A nanobody against a 2-oxoacid dehydrogenase acyltransferase catalytic domain

The surface this nanobody covers is the exposed face of a helix, together with neighbouring strands and loops, on the catalytic domain of a 2-oxoacid dehydrogenase acyltransferase. It mixes aliphatic side chains with charges of both signs. Nothing here is measured: the structures are computed, and each effect reflects how a model rates the predicted interface.

Target sequence: MRKTVASRLTEAKQNVPHFYLRKEIIIDELLIVRSRMNEHLAKTNSKLSINDFIIKACALALQAVPAANSVWAGDKILQLKPSDIAIAVAVEDGLFTPVIRDAEAKTLSNLSKEMKELAEKARSKKLMPNEYQGGSFSISNLGMFGIDNFDAVINPPHGAILAVGAGLKKPIVNEDNTITIASVMSLTLSVDHRVIDGALGAELMQNITKYLEDPVLMMA

Starting nanobody: QVQLQESGGGLVQAGGSLRLSCAVSGSTVRISLMGWYRQAPGKQREFVASILGGGLPSYRDSVKGRFTISRDNAKNTVYLQMNSLKPEDTAVYYCNAASPSDDDWDEVTDYWGQGTQVTVSS

The two are predicted to dock like this:
């Protein structure tokens, strides 16, 4: 398993021309919305994580920017229709990337349940090939390790990967030039530059951050 | 210290209107959610309306269509326009503001005003 991951990551770094876009976002509204939803969901023994919102935001962003929902297929670009999102799960012997299919069409609660099930299968090494292959987009979150930001390696043949950093309290400058303390999170989008140019990558990132900074838009 | 100052309460006849306002001052933390709760004598405090910084409101079902919440982010002020008031709307109305907790990202810190009396006579 580790040797296969090493071979894939080596190929990605050597053969995939990476381009990086980084943005710091304010997650204060996201944290409040999640807390309020979890108060209601406690009645049904469900609990949403920040990753559930990130997955949904990416899925919706790929629908808003369909050209970015693409993979490199040798000598051509293949554009996918559904937002199939792979999520990096660390396990004892390496890294698995279970795929949530049609993530744009799933409620946050159903997406959260599916993510928990896939993560458990990954840790117990029970993932079937159709549960970790496919999709166009990956998410890697190292926030639990206190990492501010990082440049993630694309998981081929995906067109992009989103690196998620830690939530931090920081002073920010508001539009009226006042300073307040906000909860912020750094996002780094790695794109395969053969598939996603700078303008397309920027458009995708803008949509991801729109949903995360105004999370009620994800529930429409 | 975060301070919430309500105004606009009073006595009004059924079918009338009132506009509540609440200014938030003294916060070094970004205020992400503002809203209104109410409490009638001998009853529990209940949710009335809330609004996020992006302007999307939420309402208690019994006030939908009659009450409108709005917010001026530059003034850190939230408003509640109450139309078609009924005697059952009689309560002390409390301004609420919320931000993520400093110590626990699963928690929010709520700030409360002193309350303003709204009395709707039949």
């Amino acid at each position: 398993m580790r040797k296969t991951v090493a071979s894939r990551l080596t190929e990605a770094k050597q053969n995939v021309p990476h381009f990086y876009l980084r943005k710091e976002i304010i997650i204060d509204e996201l944290l409040i919305v999640r807390s309020r939803m979890n108060e209601h969901l406690a009645k049904t023994n469900s609990k949403l994580s920040i990753n559930d919102f990130i997955i949904k935001a990416c899925a919706l962003a790929l629908q808003a920017v369909p050209a970015a929902n693409s993979v490199w297929a040798g000598d051509k670009i293949l554009q996918l229709k559904p937002s199939d999102i792979a999520i990096a799960v660390a396990v004892e012997d390496g890294l698995f990337t279970p795929v949530i299919r049609d993530a744009e069409a799933k409620t946050l609660s159903n997406l959260s349940k599916e993510m928990k099930e896939l993560a458990e299968k990954a840790r117990s090494k029970k993932l079937m090939p159709n549960e970790y292959q496919g999709g166009s987009f990956s998410i890697s979150n190292l926030g639990m390790f206190g990492i501010d930001n990082f440049d993630a390696v694309i998981n081929p043949p995906h067109g992009a990967i989103l690196a998620v950093g830690a939530g931090l309290k920081k002073p920010i400058v508001n539009e009226d030039n006042t300073i307040t303390i906000a909860s912020v999170m750094s996002l780094t989008l790695s794109v395969d530059h053969r598939v996603i140019d700078g303008a397309l990558g920027a458009e995708l990132m803008q949509n991801i951050t729109k949903y995360l900074e105004d999370p009620v838009l994800m529930m429409a | 210290q975060v301070q919430l100052q309500e105004s606009g309460g009073g006595l009004v006849q059924a079918g009338g209107s009132l506009r509540l306002s609440c200014a938030v001052s003294g916060s070094t933390v970004r205020i992400s959610l503002m809203g209104w709760y109410r409490q009638a004598p001998g009853k529990q405090r209940e949710f009335v309306a809330s609004i996020l910084g992006g302007g999307l409101p939420s309402y208690r079902d019994s006030v939908k269509g009659r009450f409108t919440i709005s917010r001026d982010n530059a003034k850190n002020t939230v408003y509640l326009q109450m139309n078609s008031l009924k005697p059952e709307d009689t309560a002390v109305y409390y301004c609420n503001a919320a931000s993520p907790s400093d110590d626990d990202w699963d928690e929010v810190t709520d700030y409360w005003g002193q309350g303003t009396q709204v009395t709707v006579s039949s």

Numbering runs sequentially along each chain, without an antibody scheme. At the start, the backbone of binder T28 and R30 in CDR1 hydrogen-bonds to that of target strand residue I181. Binder S32, L33, P100 and V108 gather around target I32 on the helix, and CDR2 meets target E29 and V216. In CDR3, W105 lies between the helix and the strand carrying target L168 and K169, while D106 and D110 form salt bridges to the helix.

The first mutant, T28E/V29F/L56F, ranks worse than the starting design. Binder T28 made a backbone bond to target I181, V29 grazed target T180 and I181, and L56 in CDR2 rested on target V216. With a new charge and two aromatic rings, the model cannot place the nanobody reliably. Crowding beside the strand is plausible, but no single replacement can be blamed.

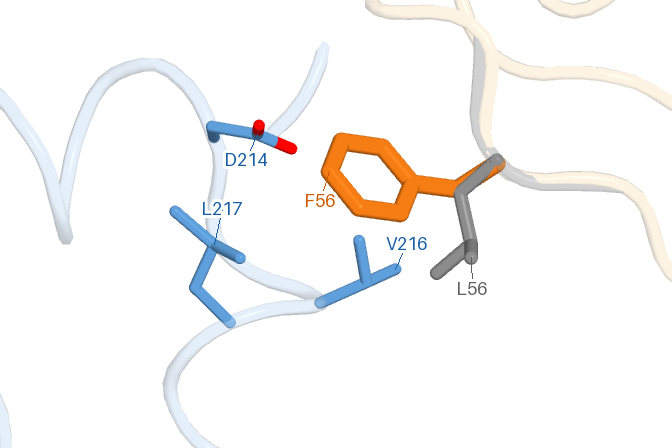
L56F laid onto the earlier design's pose near target D214, V216 and L217, with the old side chain gray, the new one orange and target residues blue. Only one of the repeated predictions is pictured each time, with dashes for its possible hydrogen bonds; the description keeps to bonds found in a majority of the models.

L52F is predicted to be advantageous. The CDR2 leucine touched only target E29, whereas the phenylalanine also reaches I32, V33 and V216. Covering this hydrophobic patch apparently outweighs losing the contact of binder S32 with target I32 and the backbone bond from binder G54 to target E29. This becomes the best design so far.

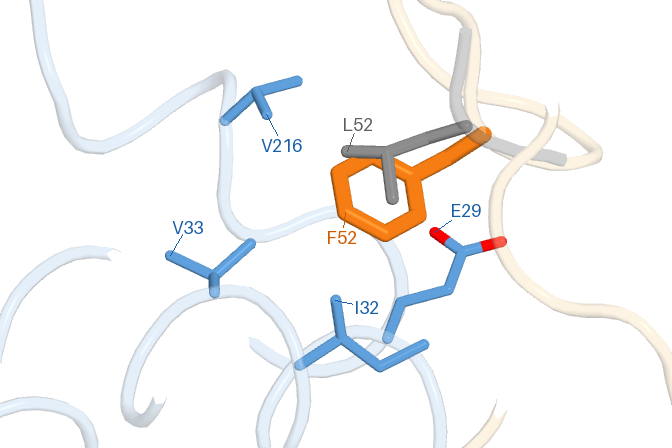
L52F with target E29, I32, V33 and V216.

With T28D/S99A/D110H, the nanobody is far less likely to bind, by the model. Binder T28 bonded to target I181, S99 in CDR3 brushed target I32, and D110 paired with target R36. The mutant has no dependable pose. Histidine cannot supply the negative charge for that salt bridge, and aspartate may be unwelcome beside the strand, but the effects cannot be separated. All three replacements are dropped.

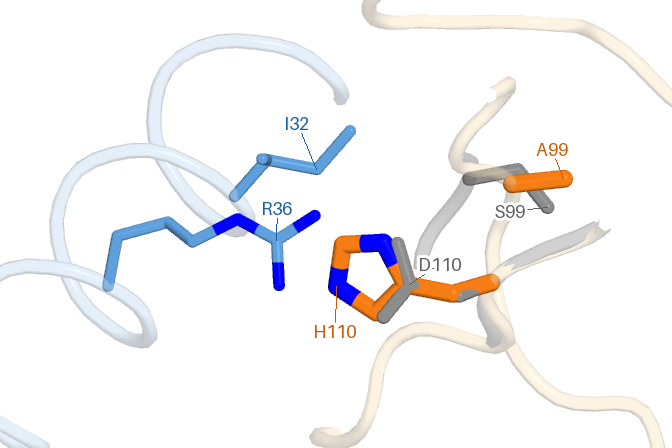
D110H and S99A laid onto the earlier design's pose, with target I32 and R36.

L33I ranks far worse than the best design so far. The CDR1 leucine sat against target I32, and with isoleucine the model no longer settles on a complex. Since the two are equally large and similarly hydrophobic, shape is the likely cause: branching next to the backbone may disturb either the contact or the loop itself. Leucine stays.

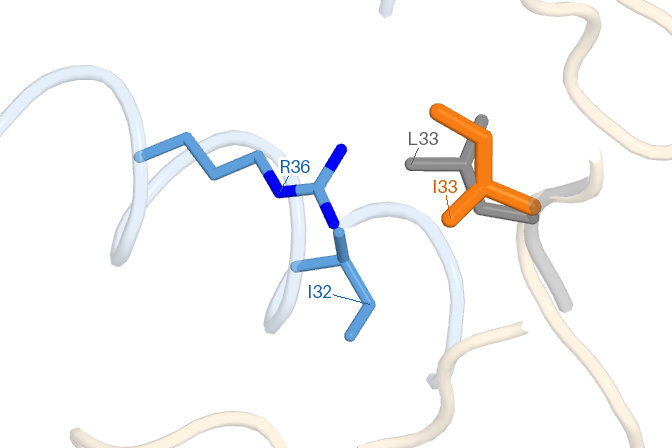
L33I with target I32 and R36.

F52W is predicted to be very damaging. Phenylalanine spanned target E29, I32, V33 and V216, but tryptophan yields no trustworthy pose. The patch seems to reward a step up from leucine to a single ring without having room for a double one, so F52 is kept.

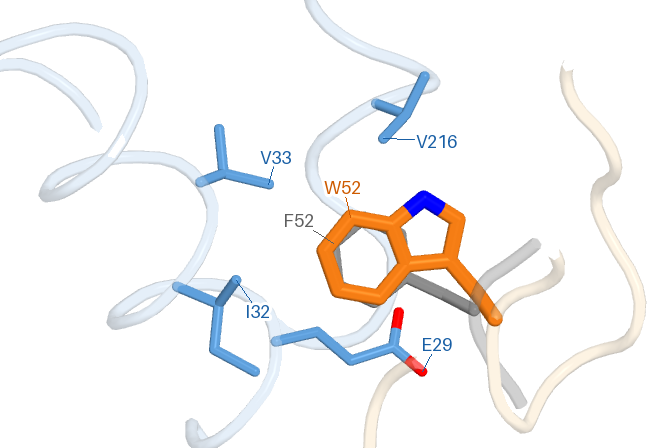
F52W with target E29, I32, V33 and V216.

The CDR3 mutant S101A/D104S is predicted to bind much more tightly. Binder S101 only skimmed target K169, and A101 now hydrogen-bonds to it through the backbone. Position 104 has no lasting target contact before or after, and binder W105 loses touch with target I27. Removing a hydroxyl and a charge may let the loop settle against the strand, although the contacts hardly account for so large a gain. Both replacements go forward, with neither singled out.

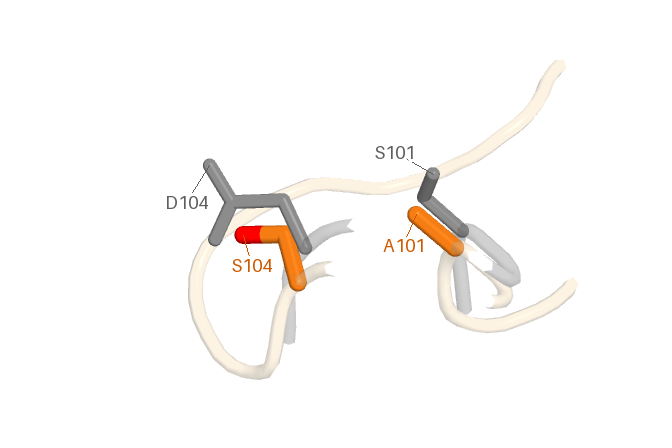
S101A and D104S, with no target residue near enough to be drawn.

S99A on its own is predicted to be tolerated, with no real change in rank. Serine and alanine both make only glancing contact with target I32, so the hydroxyl seems to add little. That points to T28D or D110H in the earlier triple mutant, though the background has since changed. The best design so far keeps S99.

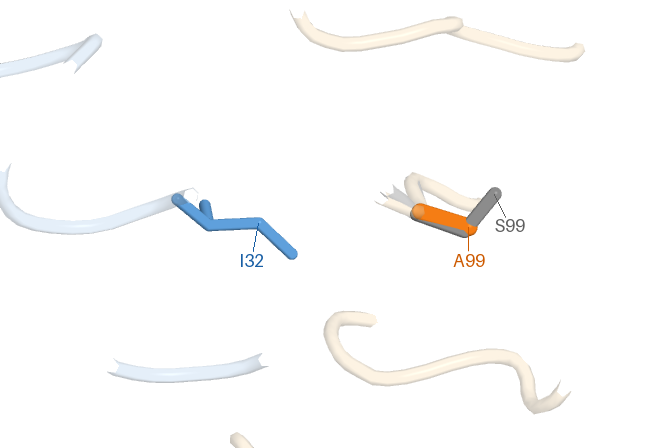
S99A with target I32.

P100V/D102E/T109V, all in CDR3, ranks better. Valine at 100 retains the proline's contacts with target D28 and L31 but gives up I32. E102 just reaches target I181 as well as K169, and position 109 still has no stable contact. Nearby, binder S104 gains a backbone bond to target K169. Binder W105 regains target I27 and trades its backbone bond to R34 for one to S183, replacing its packing there, while binder D106 loses its salt bridge to R34. The loop appears to shift its hold toward the strands, perhaps freed by losing the proline, but the three replacements are adopted as a set.

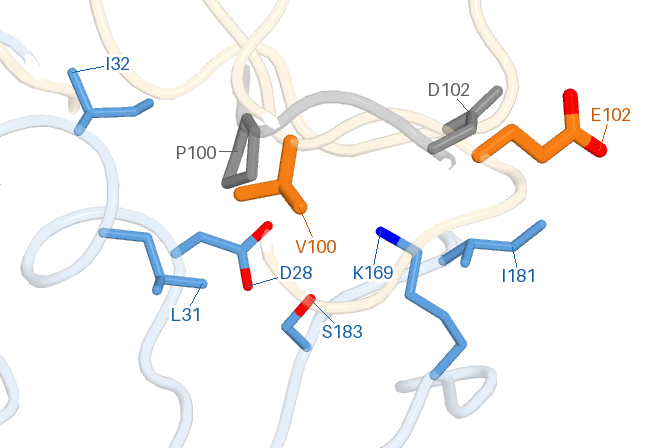
P100V and D102E with target D28, L31, I32, K169, I181 and S183.

The model finds V29L/S32H far less likely to bind. In CDR1, H32 turns the serine's faint contacts with target D28, E29 and I32 into firm ones and adds a hydrogen bond to D28. However, L29 loses the valine's contact with target I181, and binder R30 loses its backbone bond to that residue. The gain on the helix seems to be poor compensation for a loosened hold on the strand, and the pair is discarded.

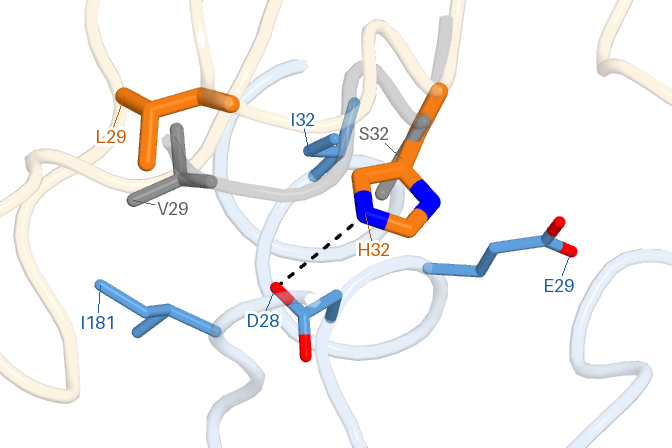
S32H and V29L with target D28, E29, I32 and I181.

T28V/F52S/E102D also ranks far worse. V28 preserves the backbone bond to target I181, and D102 merely loses a marginal contact with it. S52 hydrogen-bonds to target D214 but abandons E29, I32, V33 and V216. Binder S32 and G53 pick up target E29 and binder L56 finds target L217, while binder V108 leaves target L31. Uncovering the hydrophobic patch is the likeliest cost, though F52S is not tested alone. None of the three is retained.

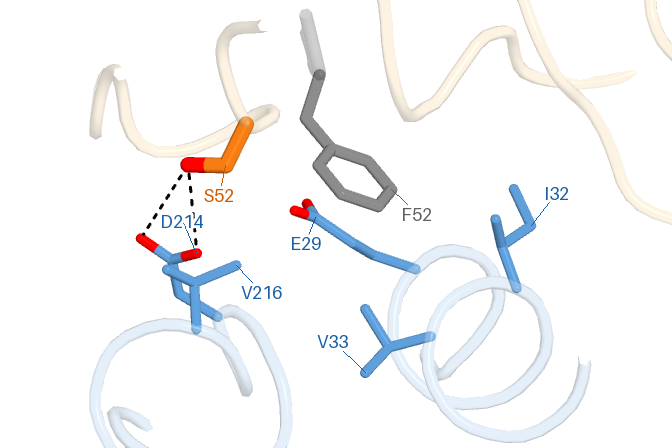
F52S with target E29, I32, V33, D214 and V216.

Weaker binding is predicted for S32L/V108I. L32 presses on target D28 and I32, which serine only grazed, and I108 in CDR3 keeps target L31 and I32 but loses S35. Binder R30 gains a salt bridge to target D28 and contact with T180, and binder L33 reaches target R36. Yet both CDR1 backbone bonds to target I181 disappear, along with the contact from binder V29. Both mutants with a larger residue at 32 thus weaken the strand pairing, which suggests that bulk there displaces CDR1, although each carries a second replacement. S32 and V108 remain.

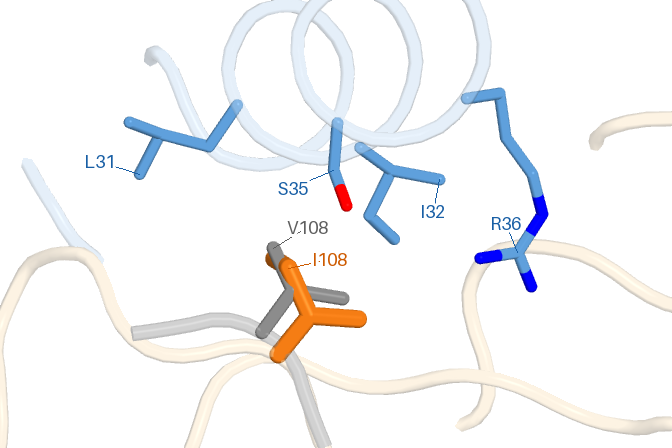
V108I with target L31, I32, S35 and R36.

G53R is predicted to bind more tightly. The CDR2 glycine scarcely met target E29, whereas arginine extends to lie against target N174 and form salt bridges with E175 and D176. A long, positive side chain is a natural partner for this acidic loop. Target E29 also gains a salt bridge from binder R30, plus a hydrogen bond and packing from binder S32. R53 joins the best design so far.

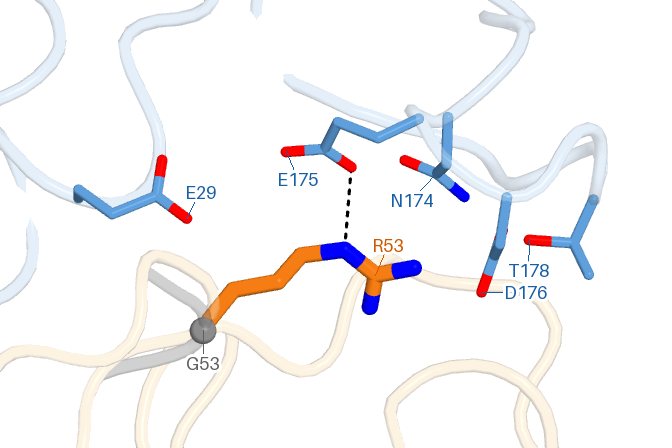
G53R with target E29, N174, E175, D176 and T178.

L56D leaves the ranking essentially unchanged. The leucine lay at the fringe of target D214 and V216. Aspartate sits against V216 but brings a like charge close to D214, and binder S32 loses its hydrogen bond to target E29. These effects may offset one another, or the position may be too peripheral to matter much. L56 is kept.

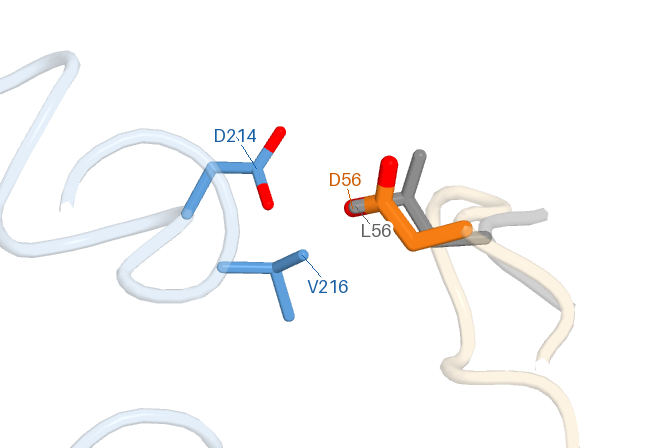
L56D with target D214 and V216.

A101D is predicted to be damaging. The backbone bond to target K169 survives and binder L56 gains contact with target V216, so the contacts do not explain the decline. The aspartate forms no salt bridge with the lysine, and its charge may be unhelpful in an already acidic loop. Alanine is retained.

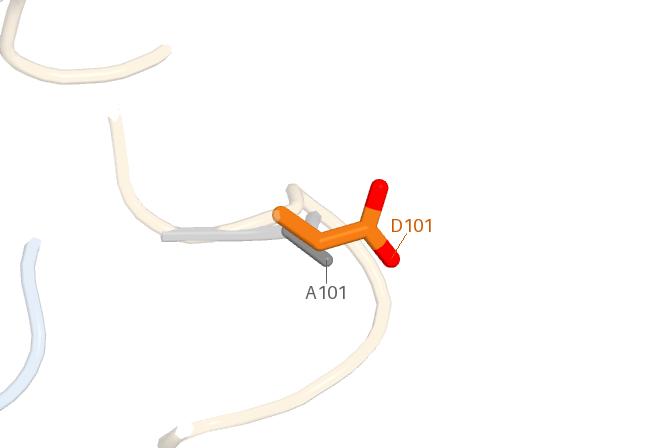
A101D, with no target residue near enough to be drawn.

The best design overall carries L52F/G53R/P100V/S101A/D102E/D104S/T109V. It ranks far better than the start, and the model is confident of its interface.

Final nanobody: QVQLQESGGGLVQAGGSLRLSCAVSGSTVRISLMGWYRQAPGKQREFVASIFRGGLPSYRDSVKGRFTISRDNAKNTVYLQMNSLKPEDTAVYYCNAASVAEDSWDEVVDYWGQGTQVTVSS

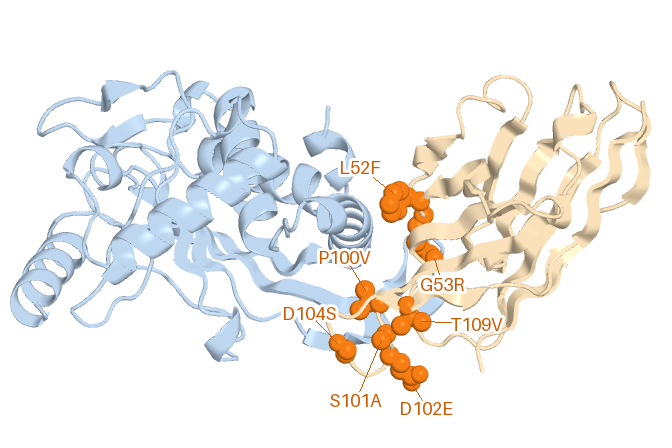
The final complex, with the target pale blue, the binder pale orange and the side chains that differ from the start as orange spheres.

The predictions favor a binder that covers the helix with closely fitted hydrophobic side chains and holds the neighbouring strands through its backbone. On the helix, that means leucine at binder 33 against target I32, phenylalanine at 52 across target E29, I32, V33 and V216, and V100 and V108 around target L31, with W105 linking helix and strand. On the strands, it means backbone bonds from binder 28 and 30 to target I181, and from small, uncharged residues at 101 and 104 to target K169. Charges are favored where they have partners: binder R53 with target E175 and D176, R30 with target E29, and D110 with target R36. Binder 56 and 99 tolerate the replacements tried singly there.

The predictions argue against isoleucine at binder 33, tryptophan at 52 and aspartate at 101. Less certainly, since the evidence comes from combined replacements, they also disfavor serine at 52, larger residues at 29 or 32, acidic residues at 28 and removal of the charge at 110. In these models, extra contacts on the helix do not make up for pulling CDR1 away from target I181.